Shaping a minibinder for a RimJ/RimL acetyltransferase

A surface that mixes oily and polar groups sets a binder two tasks. It has to cover the hydrophobic side chains, and it has to give the polar ones between them either a partner or access to water. The site considered here, on a RimJ/RimL family protein N-acetyltransferase from Lachnospiraceae, is such a surface, with aromatic rings lying among hydroxyls and charges of both signs.

The target sequence is: MNHNFVAENDKIRIKPMTDEESEQYRLLRNRKDNAPFFFTSITITKEMQRKWFEKYLCDDSQLMFSIYEKATDAFIGGVSIYGVNTKKGEAEVGRIIIDKEIASGKYYGAQSIELVSEVAKNELGLKSLYASIYSSNIPSLKAFRDAGYKDEEIKDNITKVRIEL

The starting design, a helical minibinder of 73 residues, is: MSERERAIDAALFHIEKDYPPVMAALGIDSKELRRAAEEFYDSFVKNRGEPKSLEEFAGAFARRLAELAKKAQ

Co-folded model of the target and the binder:
Amino acid sequence: MNHNFVAENDKIRIKPMTDEESEQYRLLRNRKDNAPFFFTSITITKEMQRKWFEKYLCDDSQLMFSIYEKATDAFIGGVSIYGVNTKKGEAEVGRIIIDKEIASGKYYGAQSIELVSEVAKNELGLKSLYASIYSSNIPSLKAFRDAGYKDEEIKDNITKVRIEL
Amino acid sequence: MSERERAIDAALFHIEKDYPPVMAALGIDSKELRRAAEEFYDSFVKNRGEPKSLEEFAGAFARRLAELAKKAQ
């Protein structure tokens, strides 16, 4: 969706993803070290990403955020709130990519999750956020747990976590 | 739940979360995606036998869709 939500802490800020930043996100997504935890990397082309981004801008159930490191003013990745359900007051968090060359060991994953959780509470008025994570993806599970999410269910190698806002 | 149903669910979970640009390029929704995964599973088993893991099947299906999406451009 075309949105204007921002949030920051002392280290990072999140902002609406632009078309140009969607290309930067695609390049990070295509790096082997950012592939899904148990999956072989699949290359997303410029044309695939552009077509998706055009549809995304017209879809009010999805928000994409660019993540910046404040000290360097560098683009370091992206995060999403999606599946927005206004009747239930909930949405999913995911599509988290952090540039490991810049941000390894800096805990920006957990901080990004905290910031999008603040946006969901303060700007979207949501009651909760959830994420469904492969149970073998220990780094992602740690990031969500560090951001205050609690285990809700484990089923078929998927751990579902939730935070009440 | 059967091995088939678990493999198809894993494939849908993977594609819808991690590869929405592939779905957009093909112009398919979740219902069409499930149908495509069911057909691919049956073909996979016929040609190669049962997948060794849910991940093997989900990866194979995702690569197939990515190839089709490139051709649709």

On the target, a loop carrying F38, F39, I42, I44 and T45 leads into a helix bearing E47, M48, K51 and W52. Strands contribute Y82, S132, Y134 and I158, and other loops add R95, K155 and D156.

Every verdict on binding here is a prediction, and the structures too are computed rather than measured. Each step alters the working design, meaning the best variant so far, and is judged against it.

Step 1. E16D and K17I in helix 1, with A66I in helix 4, make predicted binding weaker. The binder's K17 forms a salt bridge with target E92. Isoleucine gives that up, resting against target Y82 while its backbone hydrogen-bonds to R95. On the binder, D16 stays marginal and I66 gains firmer contact with target I42. The lost charge pair is a plausible cost, though the three changes are not separated.

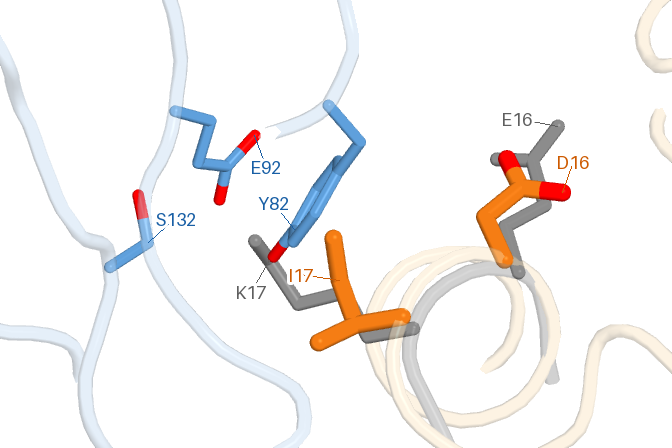
K17I and E16D near target Y82, E92 and S132, with old side chains in gray, new ones in orange and target residues in blue. Only one of the repeated predictions is pictured each time, with dashes for its possible hydrogen bonds; the text goes by what most predictions agree on, which may be fewer bonds.

Step 2. F13E in helix 1 and P20M in helix 2 leave the modelled interaction about the same. The phenylalanine lies against target S132, Y134 and I158, whereas glutamate hydrogen-bonds to S132 and approaches the like charge of E92. Methionine keeps proline's contact with target W52 and also reaches R95. Gains and losses may cancel, and neither change is kept.

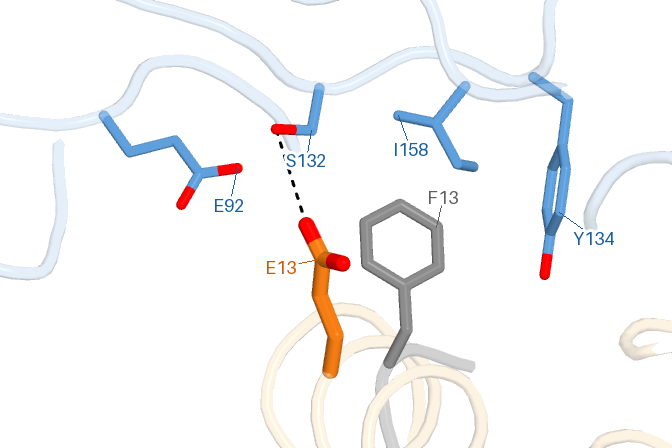
F13E beside target E92, S132, Y134 and I158.

Step 3. M1Y and Q73W, at the two ends of the binder, are disfavored by the calculation. Position 1 only grazes target D156 either way. At the other end, glutamine hydrogen-bonds to target T45, and tryptophan abandons that bond to lie along E47 and K51. The large ring seems a poor exchange for a well-placed polar group.

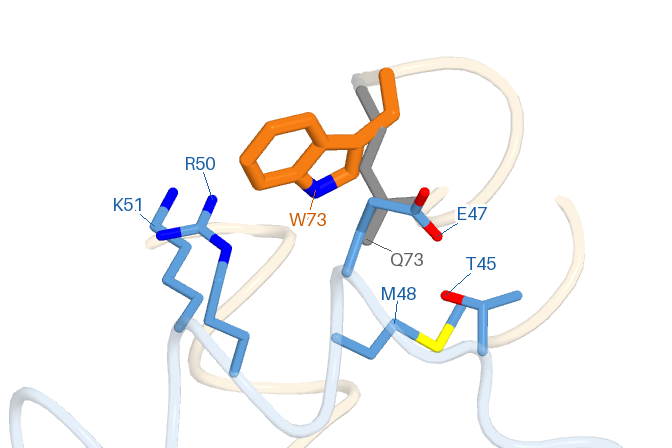
Q73W with target T45, E47, M48 and K51.

Step 4. A58Y, in helix 4, makes no appreciable difference to predicted binding. Alanine touches target F39, while tyrosine meets target Y134 instead. The larger side chain apparently just trades one aromatic neighbor for another, and the working design keeps alanine.

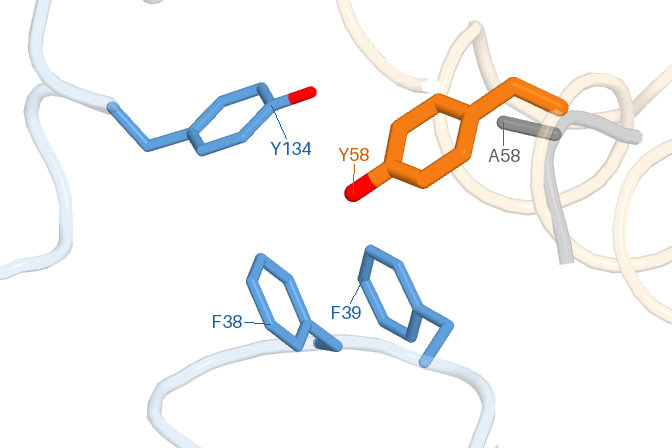
A58Y among target F38, F39 and Y134.

Step 5. With P20M and P21Q at the start of helix 2, the calculation shows no real preference. Methionine again reaches target W52 and R95. Glutamine occupies proline's place among target I44, M48, Q49 and W52, and adds a hydrogen bond to Q49. That bond may do little more than replace one to water, and the binder's Y19 and A62 also lose touch with target F39. Both prolines stay.

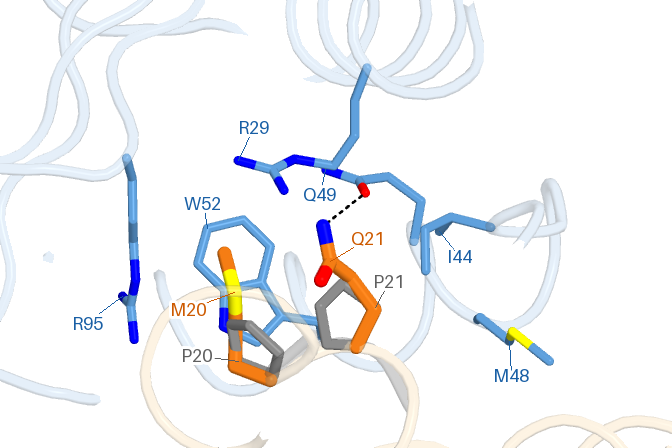
P21Q and P20M near target I44, M48, Q49, W52 and R95.

Step 6. M1Q and Q73E, again at the chain ends, make predicted binding stronger. The binder's Q1 only skims target K155 and D156. Its E73 preserves the hydrogen bond to target T45 and the contact with E47, and now fits more closely against T45. A carboxylate is a good acceptor for a threonine hydroxyl, which suggests an explanation, but neither change is tested alone. Both enter the working design.

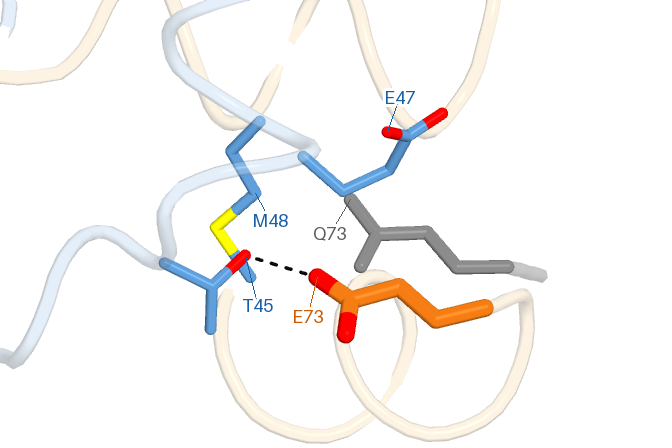
Q73E beside target T45, E47 and M48.

Step 7. With Y19D, in the loop after helix 1, and E73L, the modelled interaction gets weaker. Tyrosine lies against target I42 and I44 and hydrogen-bonds to the I42 backbone, while aspartate forms a salt bridge with target R29. Leucine touches target E47, M48 and K51, but its side chain cannot bond to T45. Either change could be responsible, and the new salt bridge does not rescue the pair.

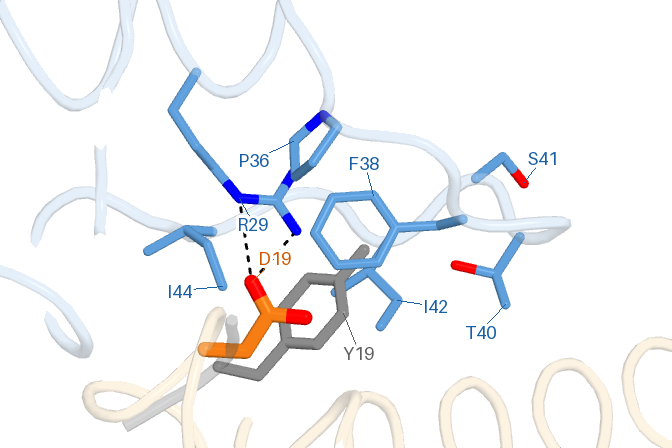
Y19D with target R29, P36, I42 and I44.

Step 8. E73D on its own is disfavored by the calculation. Aspartate retains the charge, the hydrogen bond to target T45 and the contact with E47. Being one methylene shorter, it no longer nestles against T45, and the binder's R63 also comes away from target I42. Charge and a hydrogen bond are evidently not the whole story at this terminus, where reach seems to count too.

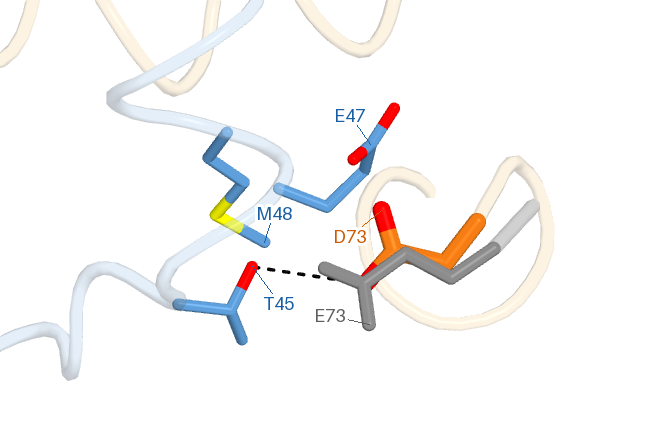
E73D next to target T45, E47 and M48.

Step 9. R6Y in helix 1, with G59S and R63Y in helix 4, leaves predicted binding roughly level. Tyrosine at position 6 still touches target D156 but lacks arginine's salt bridge. Serine only brushes target F39 and T40, and tyrosine at 63 has less hold on target I42 than arginine does. Meanwhile the binder's K70 settles against target T45 and M48, perhaps compensating. None of the changes is carried forward.

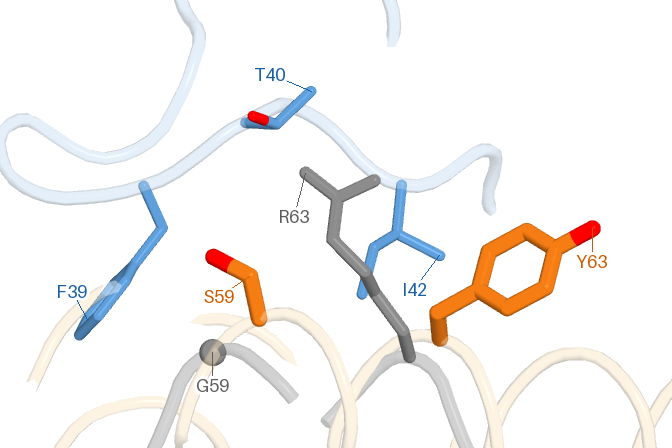
R63Y and G59S near target F39, T40 and I42.

Step 10. H14S, in helix 1, is about neutral in the calculation. Histidine rests against target P36 and F39. Serine keeps the F39 contact, lets go of P36 and hydrogen-bonds to target Y134. This looks like an even exchange of surface for a polar bond, and histidine stays.

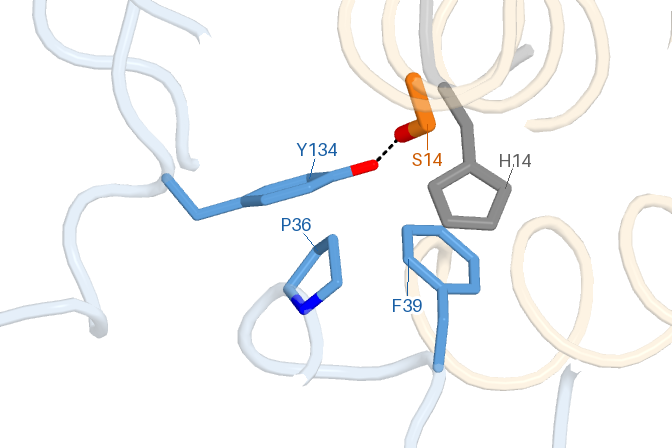
H14S with target P36, F39 and Y134.

Step 11. E16R in helix 1, A25I in helix 2 and A69L in helix 4 make predicted binding far weaker. Position 16 bonds to target R95 through its backbone, and that bond survives the charge reversal. Both alanines touch target M48, as do their larger replacements, with isoleucine also reaching K51. The binder's E73 loses its hold on target T45, and its R63 leaves target I42. Extra bulk around M48 may push the end of helix 4 away, though no single change can be blamed.

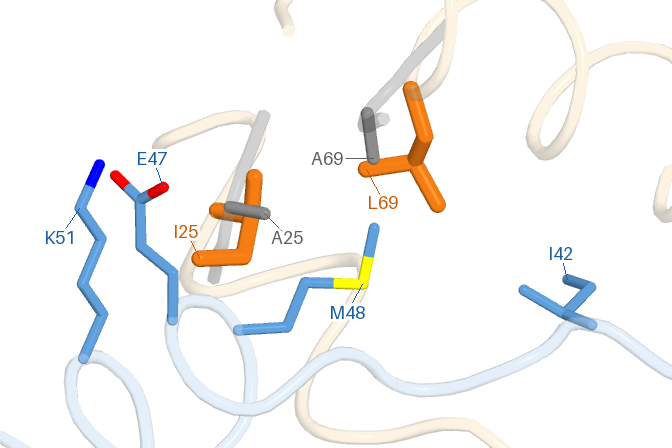
A25I and A69L around target I42, E47, M48 and K51.

Step 12. E55W and A69K, both in helix 4, are strongly disfavored by the calculation. Tryptophan keeps glutamate's contact with target F38 and adds Y134, while lysine, like alanine, meets target M48. The whole binder shifts: helix 1 gains contacts with target F39 and Y134, but the binder's E73 and R63 again part from target T45 and I42. This step and the previous one both enlarge A69, which points to limited room there without proving it.

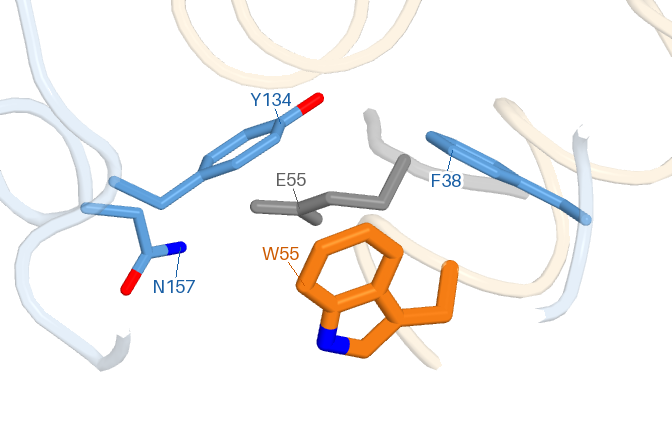
E55W beside target F38, Y134 and N157.

Step 13. After P21D, in helix 2, the modelled interaction is essentially unchanged. Aspartate stays against target I44, M48 and W52, loses Q49 and forms a salt bridge with R29. The cost of stripping water from a charge in such oily surroundings may offset the new pairing. Proline remains in the working design.

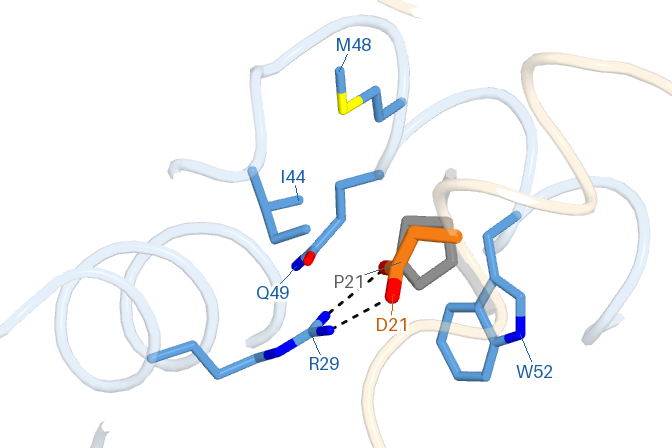
P21D among target R29, I44, M48, Q49 and W52.

Step 14. Y19V, in the loop between helices 1 and 2, makes predicted binding stronger. Valine gives up tyrosine's contacts with target I42 and I44, including the backbone hydrogen bond, and sits against target F39. The binder's D18 and A62 now meet F39 as well, and its H14 takes over from F13 in lying against target Y134. A compact hydrophobic residue may let its neighbors settle better onto the target loop. As the only change, Y19V earns the credit and is kept.

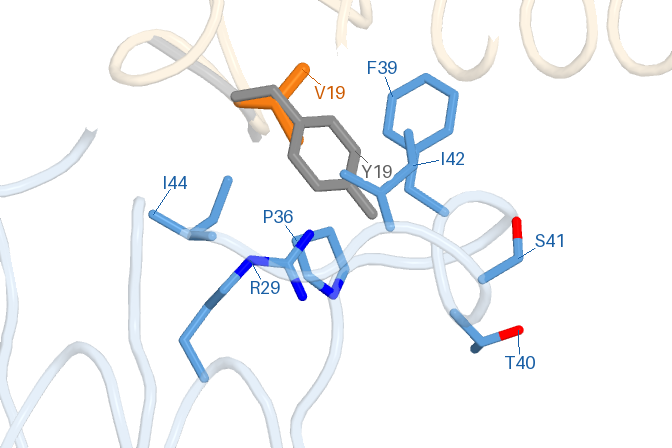
Y19V with target R29, P36, F39, I42 and I44.

Step 15. E3L and L12V in helix 1, with A25G in helix 2, are favored by the calculation. Positions 3 and 12 have no lasting contact with the target before or after, and glycine only grazes target M48 and K51, where alanine rests firmly on M48. These local contacts do not explain the gain. A small resettling might: the binder's Q1 now hydrogen-bonds to target K155, R6 closes on target D156 and F13 regains target Y134, although V19 leaves target F39. All three changes join the working design.

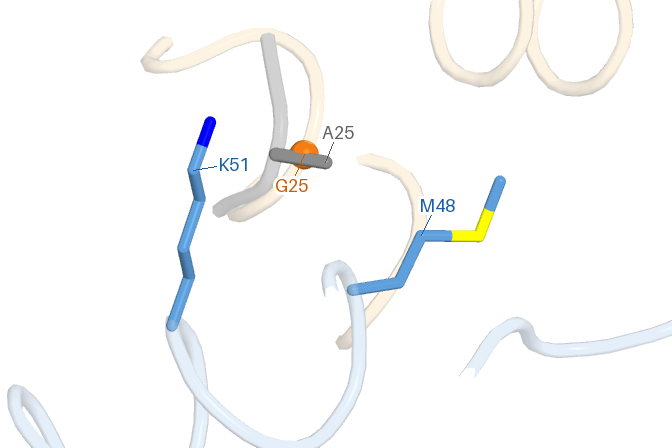
A25G next to target M48 and K51.

Step 16. With R6A in helix 1 and K70L in helix 4, the modelled interaction gets weaker. Alanine loses all of arginine's contact with target D156, salt bridge included. Leucine scarcely reaches target T45 and M48, which lysine's long chain covers, and the binder's Q1 loses its bond to target K155. Since step 9 tolerates losing the same salt bridge, the missing surface contact at either position may matter more than the charge.

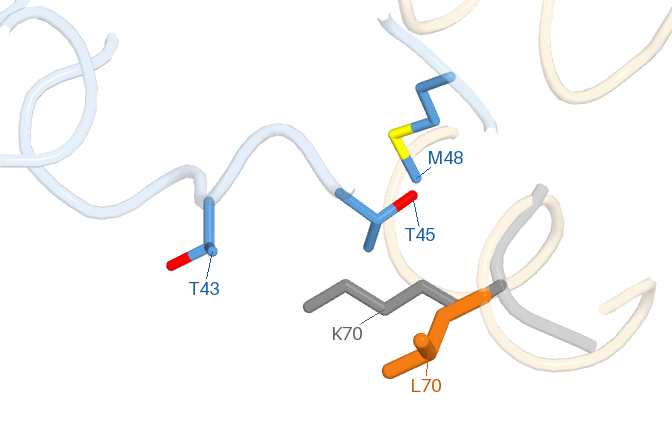
K70L near target T43, T45 and M48.

Step 17. F13Y in helix 1 and E73K at the terminus make predicted binding weaker. Tyrosine hydrogen-bonds to target E92 and still touches S132, but gives up Y134 and I158. Lysine finds no steady partner, despite the acidic target E47 nearby, so the bond to T45 disappears. That loss fits the earlier results at position 73, although F13Y may contribute. Neither change is kept.

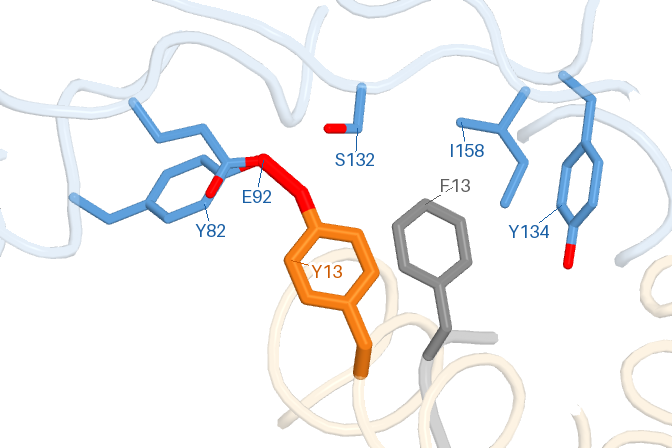
F13Y among target Y82, E92, S132, Y134 and I158.

The best design of the series is the one from step 15, carrying M1Q, E3L, L12V, Y19V, A25G and Q73E. Its predicted binding is far stronger than that of the starting design, and its interface is modelled with confidence.

Its sequence is: QSLRERAIDAAVFHIEKDVPPVMAGLGIDSKELRRAAEEFYDSFVKNRGEPKSLEEFAGAFARRLAELAKKAE

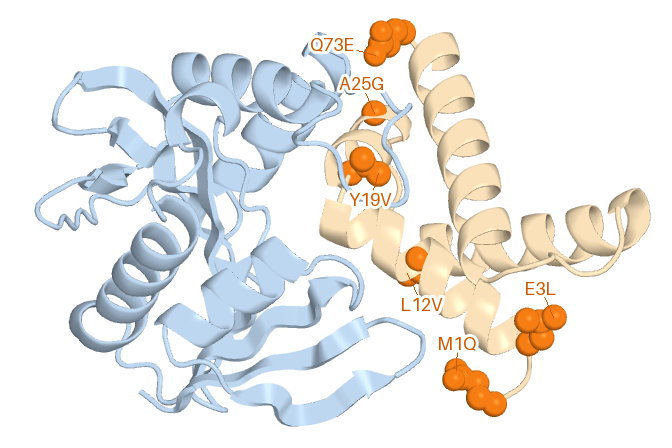
The final complex, with the target in pale blue, the binder in pale orange and side chains that differ from the start as orange spheres.

So what does this target want from a binder? Along its hydrophobic loop and helix, the predictions favor compact side chains. In the final model, the binder's V19 meets target I44, P21 and A24 lie against target W52, and A62 and A66 cover target F39 and I42. Valine over tyrosine at 19 is the one gain traced to a single change. Near target M48, the favored design has glycine at 25 and alanine at 69, and the variants that add bulk there fare worst, though always alongside other changes.

Longer side chains carry much of the remaining interface. The predictions favor glutamate at binder position 73, where it both bonds to and rests against target T45. Aspartate is disfavored there, as are the combinations containing tryptophan, leucine or lysine. They also support keeping the binder's K70 across target T45 and M48, and a residue at 6, such as arginine, long enough to reach target D156. The binder's F13 and H14 both engage target Y134, though each tolerates a polar replacement in one variant. Finally, the calculation gives little reason to chase an extra polar bond at 14 or 21, or a larger ring at 58. Above all, it favors leaving room around target M48 and keeping the binder's terminus on target T45.